# Designing a minibinder against IscX

The target is the bacterial Fe-S assembly protein IscX.

Target sequence: MTRPIPHPASRFSWDNETAIVRALEAAYPRVSRFNLTPEKLEEMIRSLPGFMNGSGPPDDDIFNRLIIQWIDLDEDDDDGRWDAGA

Starting binder sequence: SEEEEEAEIERMIRELLRVLRNVRGPDLKAYLRRILEKFKKFQGRVKKKKNKRIMRILLWIIRQMLNNPVSDRTYEEVIRLLERLLEKMKRQ

This is the structural model for those sequences.
Amino acid sequence: MTRPIPHPASRFSWDNETAIVRALEAAYPRVSRFNLTPEKLEEMIRSLPGFMNGSGPPDDDIFNRLIIQWIDLDEDDDDGRWDAGA
Amino acid sequence: SEEEEEAEIERMIRELLRVLRNVRGPDLKAYLRRILEKFKKFQGRVKKKKNKRIMRILLWIIRQMLNNPVSDRTYEEVIRLLERLLEKMKRQ
Repeated sequence: MTRPIPHPASRFSWDNETAIVRALEAAYPRVSRFNLTPEKLEEMIRSLPGFMNGSGPPDDDIFNRLIIQWIDLDEDDDDGRWDAGA
Repeated sequence: SEEEEEAEIERMIRELLRVLRNVRGPDLKAYLRRILEKFKKFQGRVKKKKNKRIMRILLWIIRQMLNNPVSDRTYEEVIRLLERLLEKMKRQ
């Protein structure tokens, strides 16, 4: 019997939107954030390293919130530059 | 010109903020549909890369609010995003 997996820093689920957004940016730095359907975004999220697939999203609106937060990530790190996601 | 382009985008952000802060219910969607058509027309004329990104954000916001119910939390987050965009434009 193998030991339980140690807690990697990146284990997370639908309840940790910040972790999802950071993992999305890390995994998909060149993907357009504006053309994603909710279905495609969910597929991408469920494929993220560390994402715990056990339940569905808590509501339909979460995908809008995640896109907003993902957009904000560049604005917080880019002092006047807007070329991410183009 | 670039100055005219930025001034118009600032006005667009302010218009969208005013609508989102003051209008609710079925009237909101009517205002958003009018704004969507206006912004789409302007988007084709935008030249500066930064402003093209801002237009994509604005159009994305409007489309999401037209096509889906949004929670109060998402409504707040949209308002904060628009306020950040406006503040960054003023600082330039």

Nothing here is measured: every structure and every outcome is a computational prediction.

## Helices 3 and 4 of the binder

What does K50V, early in the binder's helix 3, do to the complex?

Result: The replacement is predicted to be neutral. Neither lysine nor valine keeps a steady contact with the target, which probably explains the indifference. The starting design remains the template, the best design so far, on which each mutant is built.

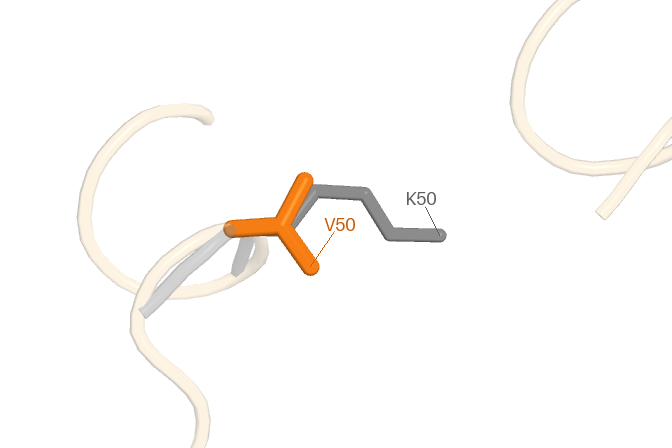
K50V, with the old binder overlaid on the new pose; old side chains are gray, new ones orange and target residues blue, though none is near enough to appear here. In every panel, a dashed line is a polar contact in that particular model; only those that persist from model to model count as bonds in the text.

What about pairing K49A in helix 3 with E77Y in helix 4?

Result: K49A/E77Y ranks about level with the template and is not kept. A49 gives up a salt bridge to target D83, while Y77 lies against target R65 and Q69 instead of R65 and I68. New contacts elsewhere, including a salt bridge from binder R53 to target E75, may offset the loss.

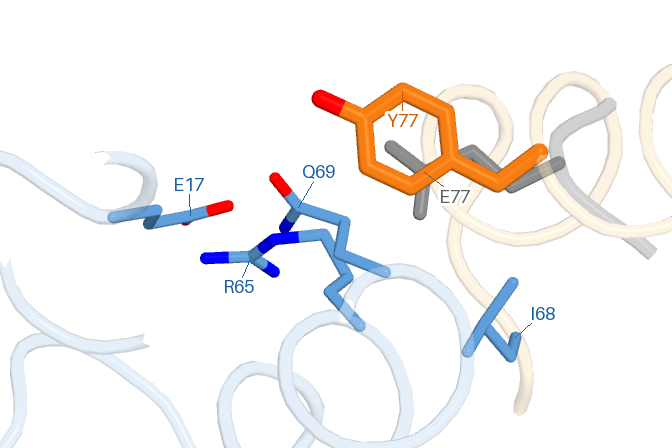
E77Y beside target E17, R65, I68 and Q69.

How does T74S, which removes a methyl group in helix 4, fare?

Result: It is predicted to destabilize the complex and is dropped. T74 rests against target D61 and hydrogen-bonds to it. Serine retains the hydroxyl, yet the mutant cannot be placed reliably, suggesting that threonine's branched shape helps with packing or with orienting that bond.

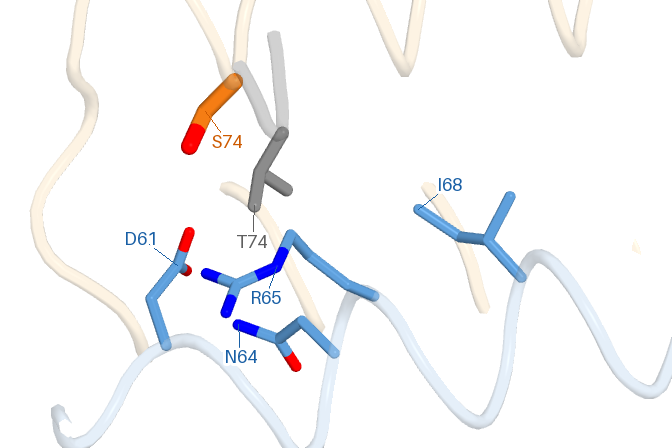
T74S overlaid on the template's pose, with target D61, N64, R65 and I68.

What happens when K50R/Q64R puts two arginines into helix 3?

Result: This mutant ranks higher and becomes the template. Position 50 still has no lasting partner, and R64 only grazes target L36 and N64, where glutamine packed against N64. Binder W60 and T74 also lose some packing, so the contacts do not explain the gain.

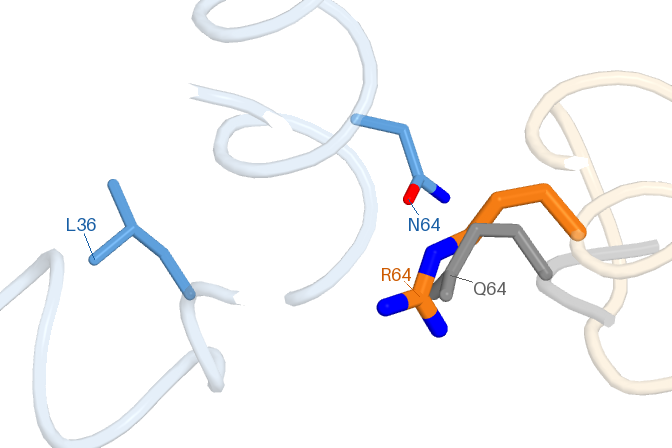
Q64R near target L36 and N64.

How does helix 4 respond to L81I/R84P?

Result: The pair is predicted to be strongly deleterious and is discarded. In the template, L81 sits against target I71 and D72, and R84 forms a salt bridge with that aspartate; the mutant has no dependable pose. Proline lacks the backbone NH that a helix uses, making it a plausible cause, though neither replacement is tested alone.

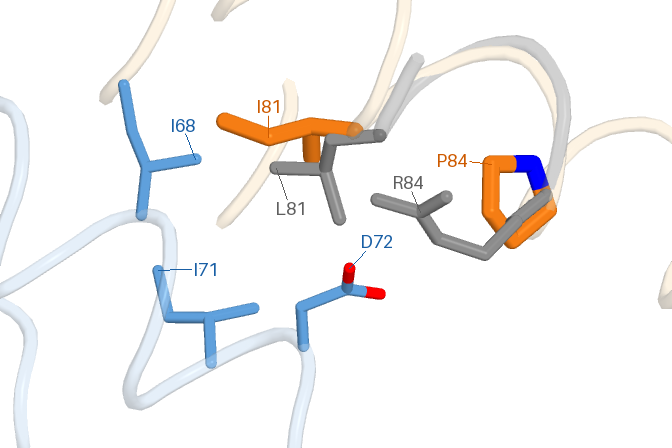
L81I/R84P overlaid on the template's pose, with target I68, I71 and D72.

## The surface around target F34, D61 and I68

What follows from R56A/W60Y, both in helix 3?

Result: The mutant ranks lower, so the template stands. A56 still touches target F34 but loses arginine's hydrogen bond to target S32. W60 spans target F34, I67 and I68, whereas the smaller tyrosine misses I68. Either loss could contribute, despite a new hydrogen bond from binder R64 to target N64.

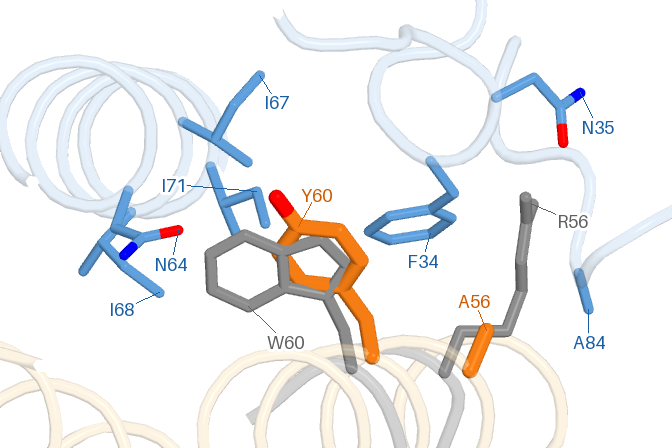
R56A/W60Y among target residues including F34, N64, I67 and I68.

And if W60M is combined with K88H in helix 4?

Result: W60M/K88H is predicted to destabilize the complex severely and is set aside. No reliable pose emerges. Methionine lacks tryptophan's broad ring, and histidine lacks the reach and steady charge with which K88 engages target E75 and D76, so both may share the blame.

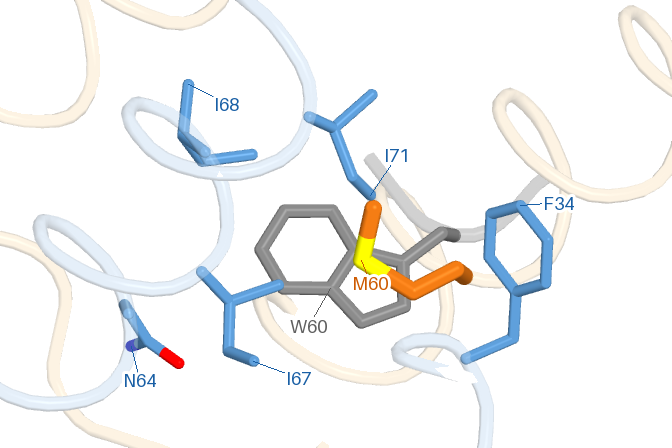
W60M with target F34, N64, I67, I68 and I71.

Where does T74R, a long, charged side chain in helix 4, rank?

Result: It ranks far lower and is not retained. The template's T74 hydrogen-bonds to target D61, while the mutant's placement is uncertain. Arginine might seem a natural partner for aspartate, but it probably fits this spot poorly and would bring positive charge near target R65.

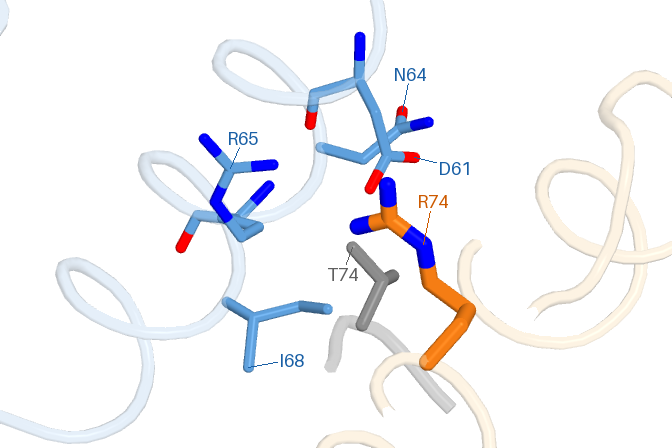
T74R overlaid on the template's pose, beside target D61, N64, R65 and I68.

What does W60R do on its own in helix 3?

Result: This replacement is predicted to be highly deleterious, and tryptophan stays. The binder can no longer be positioned with confidence. Target F34, I67 and I68 offer W60 a hydrophobic surface, which a large aromatic ring presumably covers better than a charged group that prefers water.

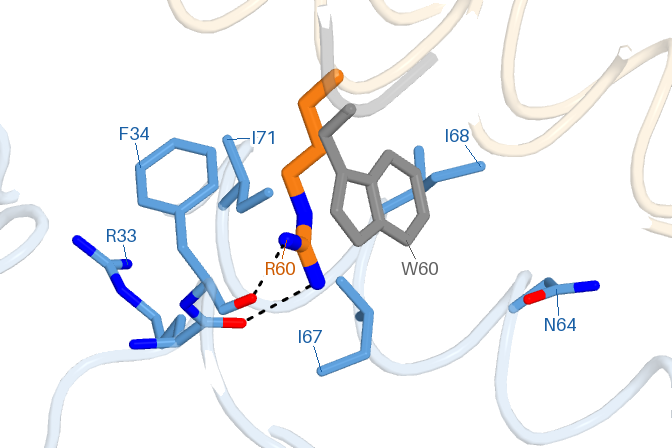
W60R with target R33, F34, N64, I67, I68 and I71.

## Helix 4 and the target's charged residues

What is the effect of R84H in helix 4?

Result: The prediction is neutral, leaving the template unchanged. The salt bridge to target D72 becomes a hydrogen bond to the same residue, so a polar contact appears to serve about as well here.

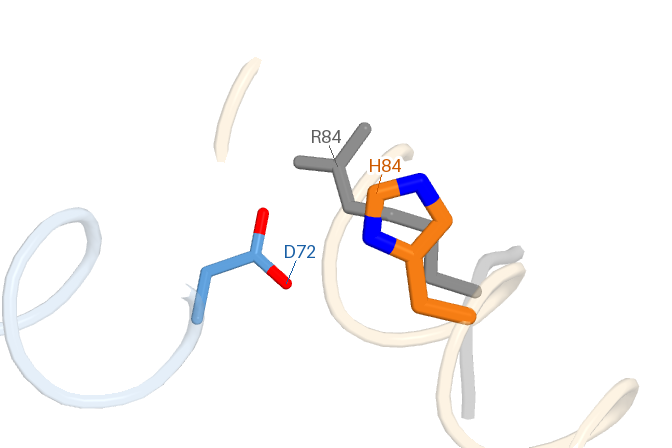
R84H beside target D72.

How does R73K, near the start of that helix, compare?

Result: It ranks about the same and is not adopted. Like arginine, lysine forms a salt bridge with target E17 and lies against target R65 despite their shared charge. The matching contacts fit the matching outcome.

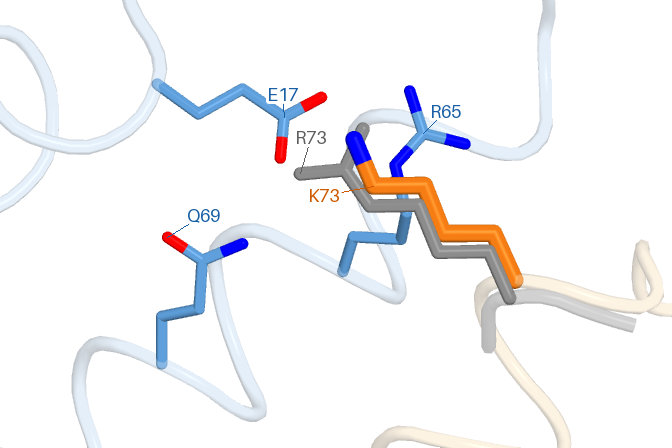
R73K with target E17, R65 and Q69.

What comes of R56T/R84K, with one replacement in each contacting helix?

Result: The pair is predicted to stabilize the complex and is carried forward. T56 keeps its contact with target F34 but lacks the hydrogen bond to target S32. K84 forms salt bridges with target D72 and D76, where arginine reached only D72, and binder R50 gains one with target D78. Better charge pairing may explain the gain, though neither replacement can claim it alone.

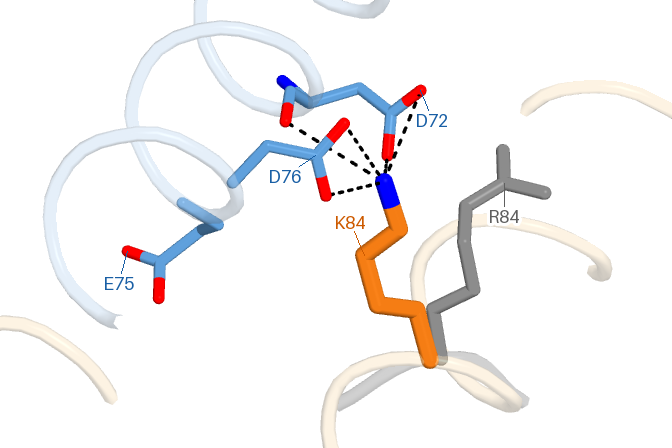
R84K beside target D72, E75 and D76.

On this template, what does R73K/K84T do in helix 4?

Result: It ranks far lower and is rejected. With no trustworthy pose, its contacts cannot be read. Since R73K was neutral earlier, suspicion falls on the short, uncharged T84, which cannot reproduce lysine's salt bridges to target D72 and D76. A combined effect remains possible.

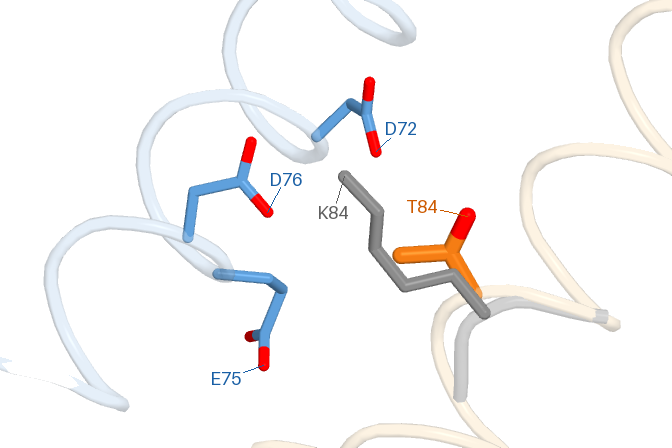
K84T overlaid on the template's pose, with target D72, E75 and D76.

Suppose E77A trims a helix 4 glutamate to a methyl group: what then?

Result: The replacement is predicted to be beneficial and enters the template. E77 lay against target R65 but also close to the negative target E17; alanine merely brushes target R65, I68 and Q69. Binder S71 and T74 now hydrogen-bond to target R65, and binder R53 pairs with target D74, although the salt bridges to target D78 disappear. Relief of repulsion and extra room around R65 may both help, since the uncharged but bulky Y77 brought no gain alongside K49A.

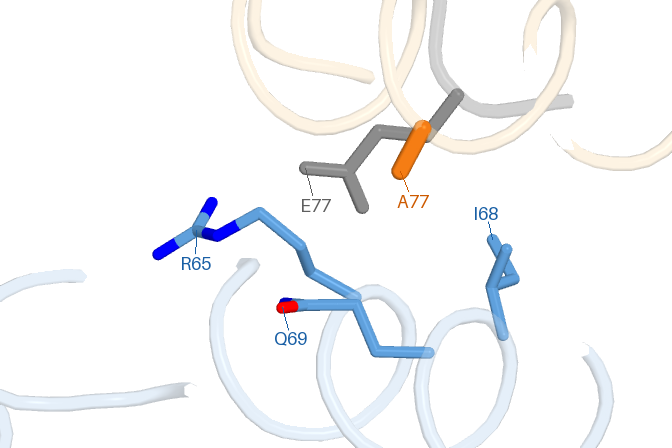
E77A near target R65, I68 and Q69.

## Around target F34 and the helix bearing D61 to E75

How does R53Y/T56E in helix 3 perform?

Result: This mutant is predicted to be deleterious and is not kept. Y53 trades arginine's salt bridges with target D74 and E75 for hydrogen bonds to target R33 and D74 and packing that includes target F34 and W82. E56 touches F34 as threonine did. Meanwhile, binder S71 and T74 lose their hydrogen bonds to target R65, so part of the cost may arise away from the replacements.

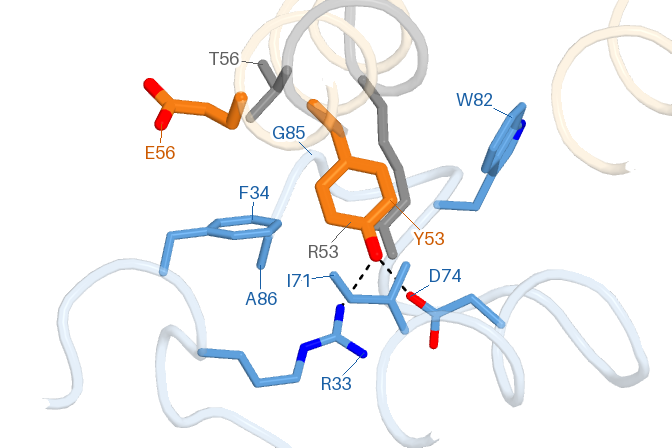
R53Y/T56E among target residues including R33, F34, D74 and W82.

What about V70H/T74W, in the loop before helix 4 and in the helix itself?

Result: The pair is predicted to destabilize the complex greatly, and the template is retained. H70 hydrogen-bonds to target D61, which valine only skimmed, and W74 spreads over target N64, R65 and I68. However, threonine's hydrogen bonds to target D61 and R65 vanish, as does the bond from binder S71 to R65. The added bulk apparently cannot make up for that polar network.

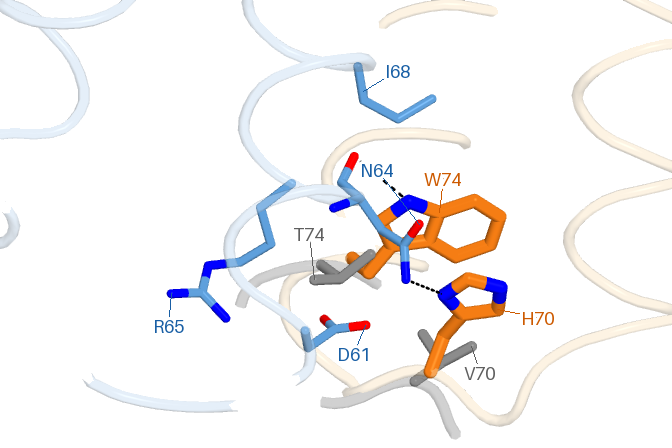
V70H/T74W with target D61, N64, R65 and I68.

What if T56E in helix 3 is paired with V78A in helix 4?

Result: T56E/V78A ranks higher and takes over as the template. Position 56 stays against target F34, while A78 touches target I68 more lightly than valine did. Binder R50 gains a salt bridge to target E75, and binder W60 regains contact with target N64. A small resettling of the interface may be responsible, but the two replacements cannot be separated.

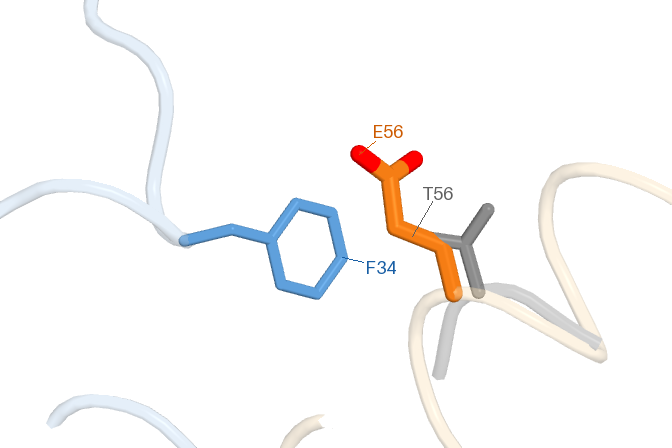
T56E beside target F34.

How does R53Y in helix 3 behave together with L28E in helix 2?

Result: L28E/R53Y is predicted to be neutral and is left out. Position 28 has no persistent target contact in either form. Y53 exchanges the salt bridges to target D74 and E75 for packing against target F34 and W82, and binder K88 loses its bridge to target D79. Aromatic packing may roughly compensate in this setting.

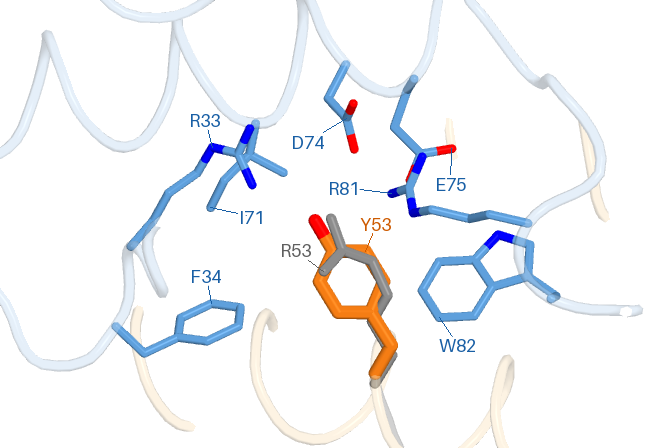
R53Y among target residues including F34, D74, E75 and W82.

What do two conservative replacements, I57V/R73K in helices 3 and 4, add up to?

Result: The mutant ranks lower and is not taken forward. V57 meets target F34 and I71 as isoleucine does, though with less hydrophobic bulk. This time K73 loses the salt bridge to target E17, and binder K88 also parts from target D79. Either replacement could matter, so an earlier neutral result for R73K need not carry over.

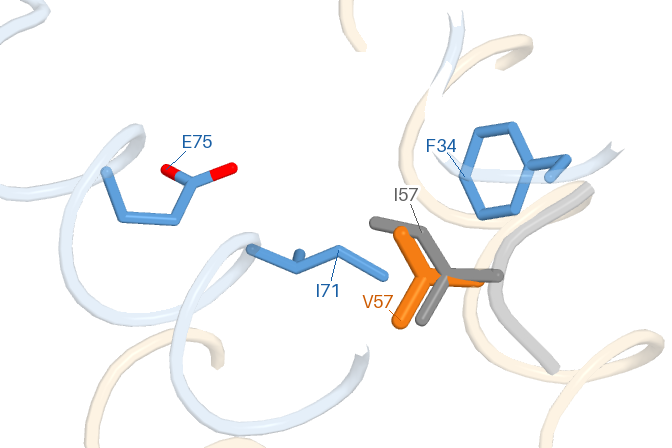
I57V with target F34, I71 and E75.

## The whole interface

The best design is the template produced by T56E/V78A. It carries K50R/R56E/Q64R/E77A/V78A/R84K relative to the start, ranks far higher than the starting design and has a confidently predicted interface.

Final binder sequence: SEEEEEAEIERMIRELLRVLRNVRGPDLKAYLRRILEKFKKFQGRVKKKRNKRIMEILLWIIRRMLNNPVSDRTYEAAIRLLEKLLEKMKRQ

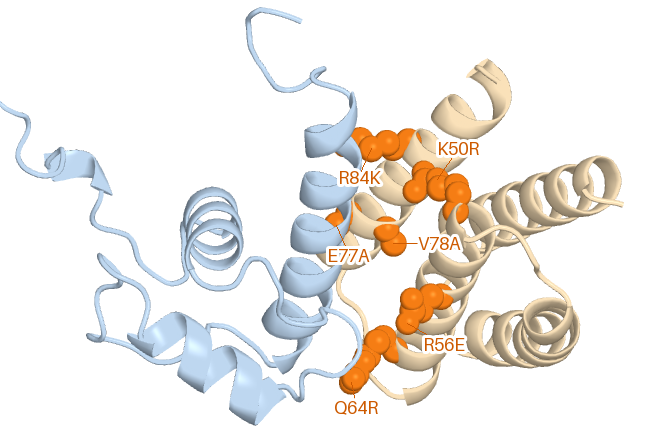
The final complex, with the target pale blue, the binder pale orange and side chains that differ from the start as orange spheres.

What, then, does IscX want from a binder? The predictions favor hydrophobic cover from helix 3: a tryptophan at position 60 over target F34, I67 and I68, with I57 alongside on target F34 and I71. From helix 4, L81 extends this cover across target I68 and I71.

They also favor compact hydroxyl side chains, binder S71 and T74, hydrogen-bonded to target D61 and R65, with a small, uncharged residue nearby at position 77. Around these, positive side chains meet the target's acids: binder R73 pairs with target E17, binder R50 and R53 with the target's D74 and E75 patch, binder K84 with target D72 and D76, and binder K88 with target E75 and D79. Binder position 56 appears more permissive, touching target F34 with every side chain tried.

The predictions argue against arginine at binder position 60, serine or arginine at 74, and glutamate at 77. Less directly, the paired replacements caution against smaller side chains at 60, tryptophan at 74, and proline or threonine at 84.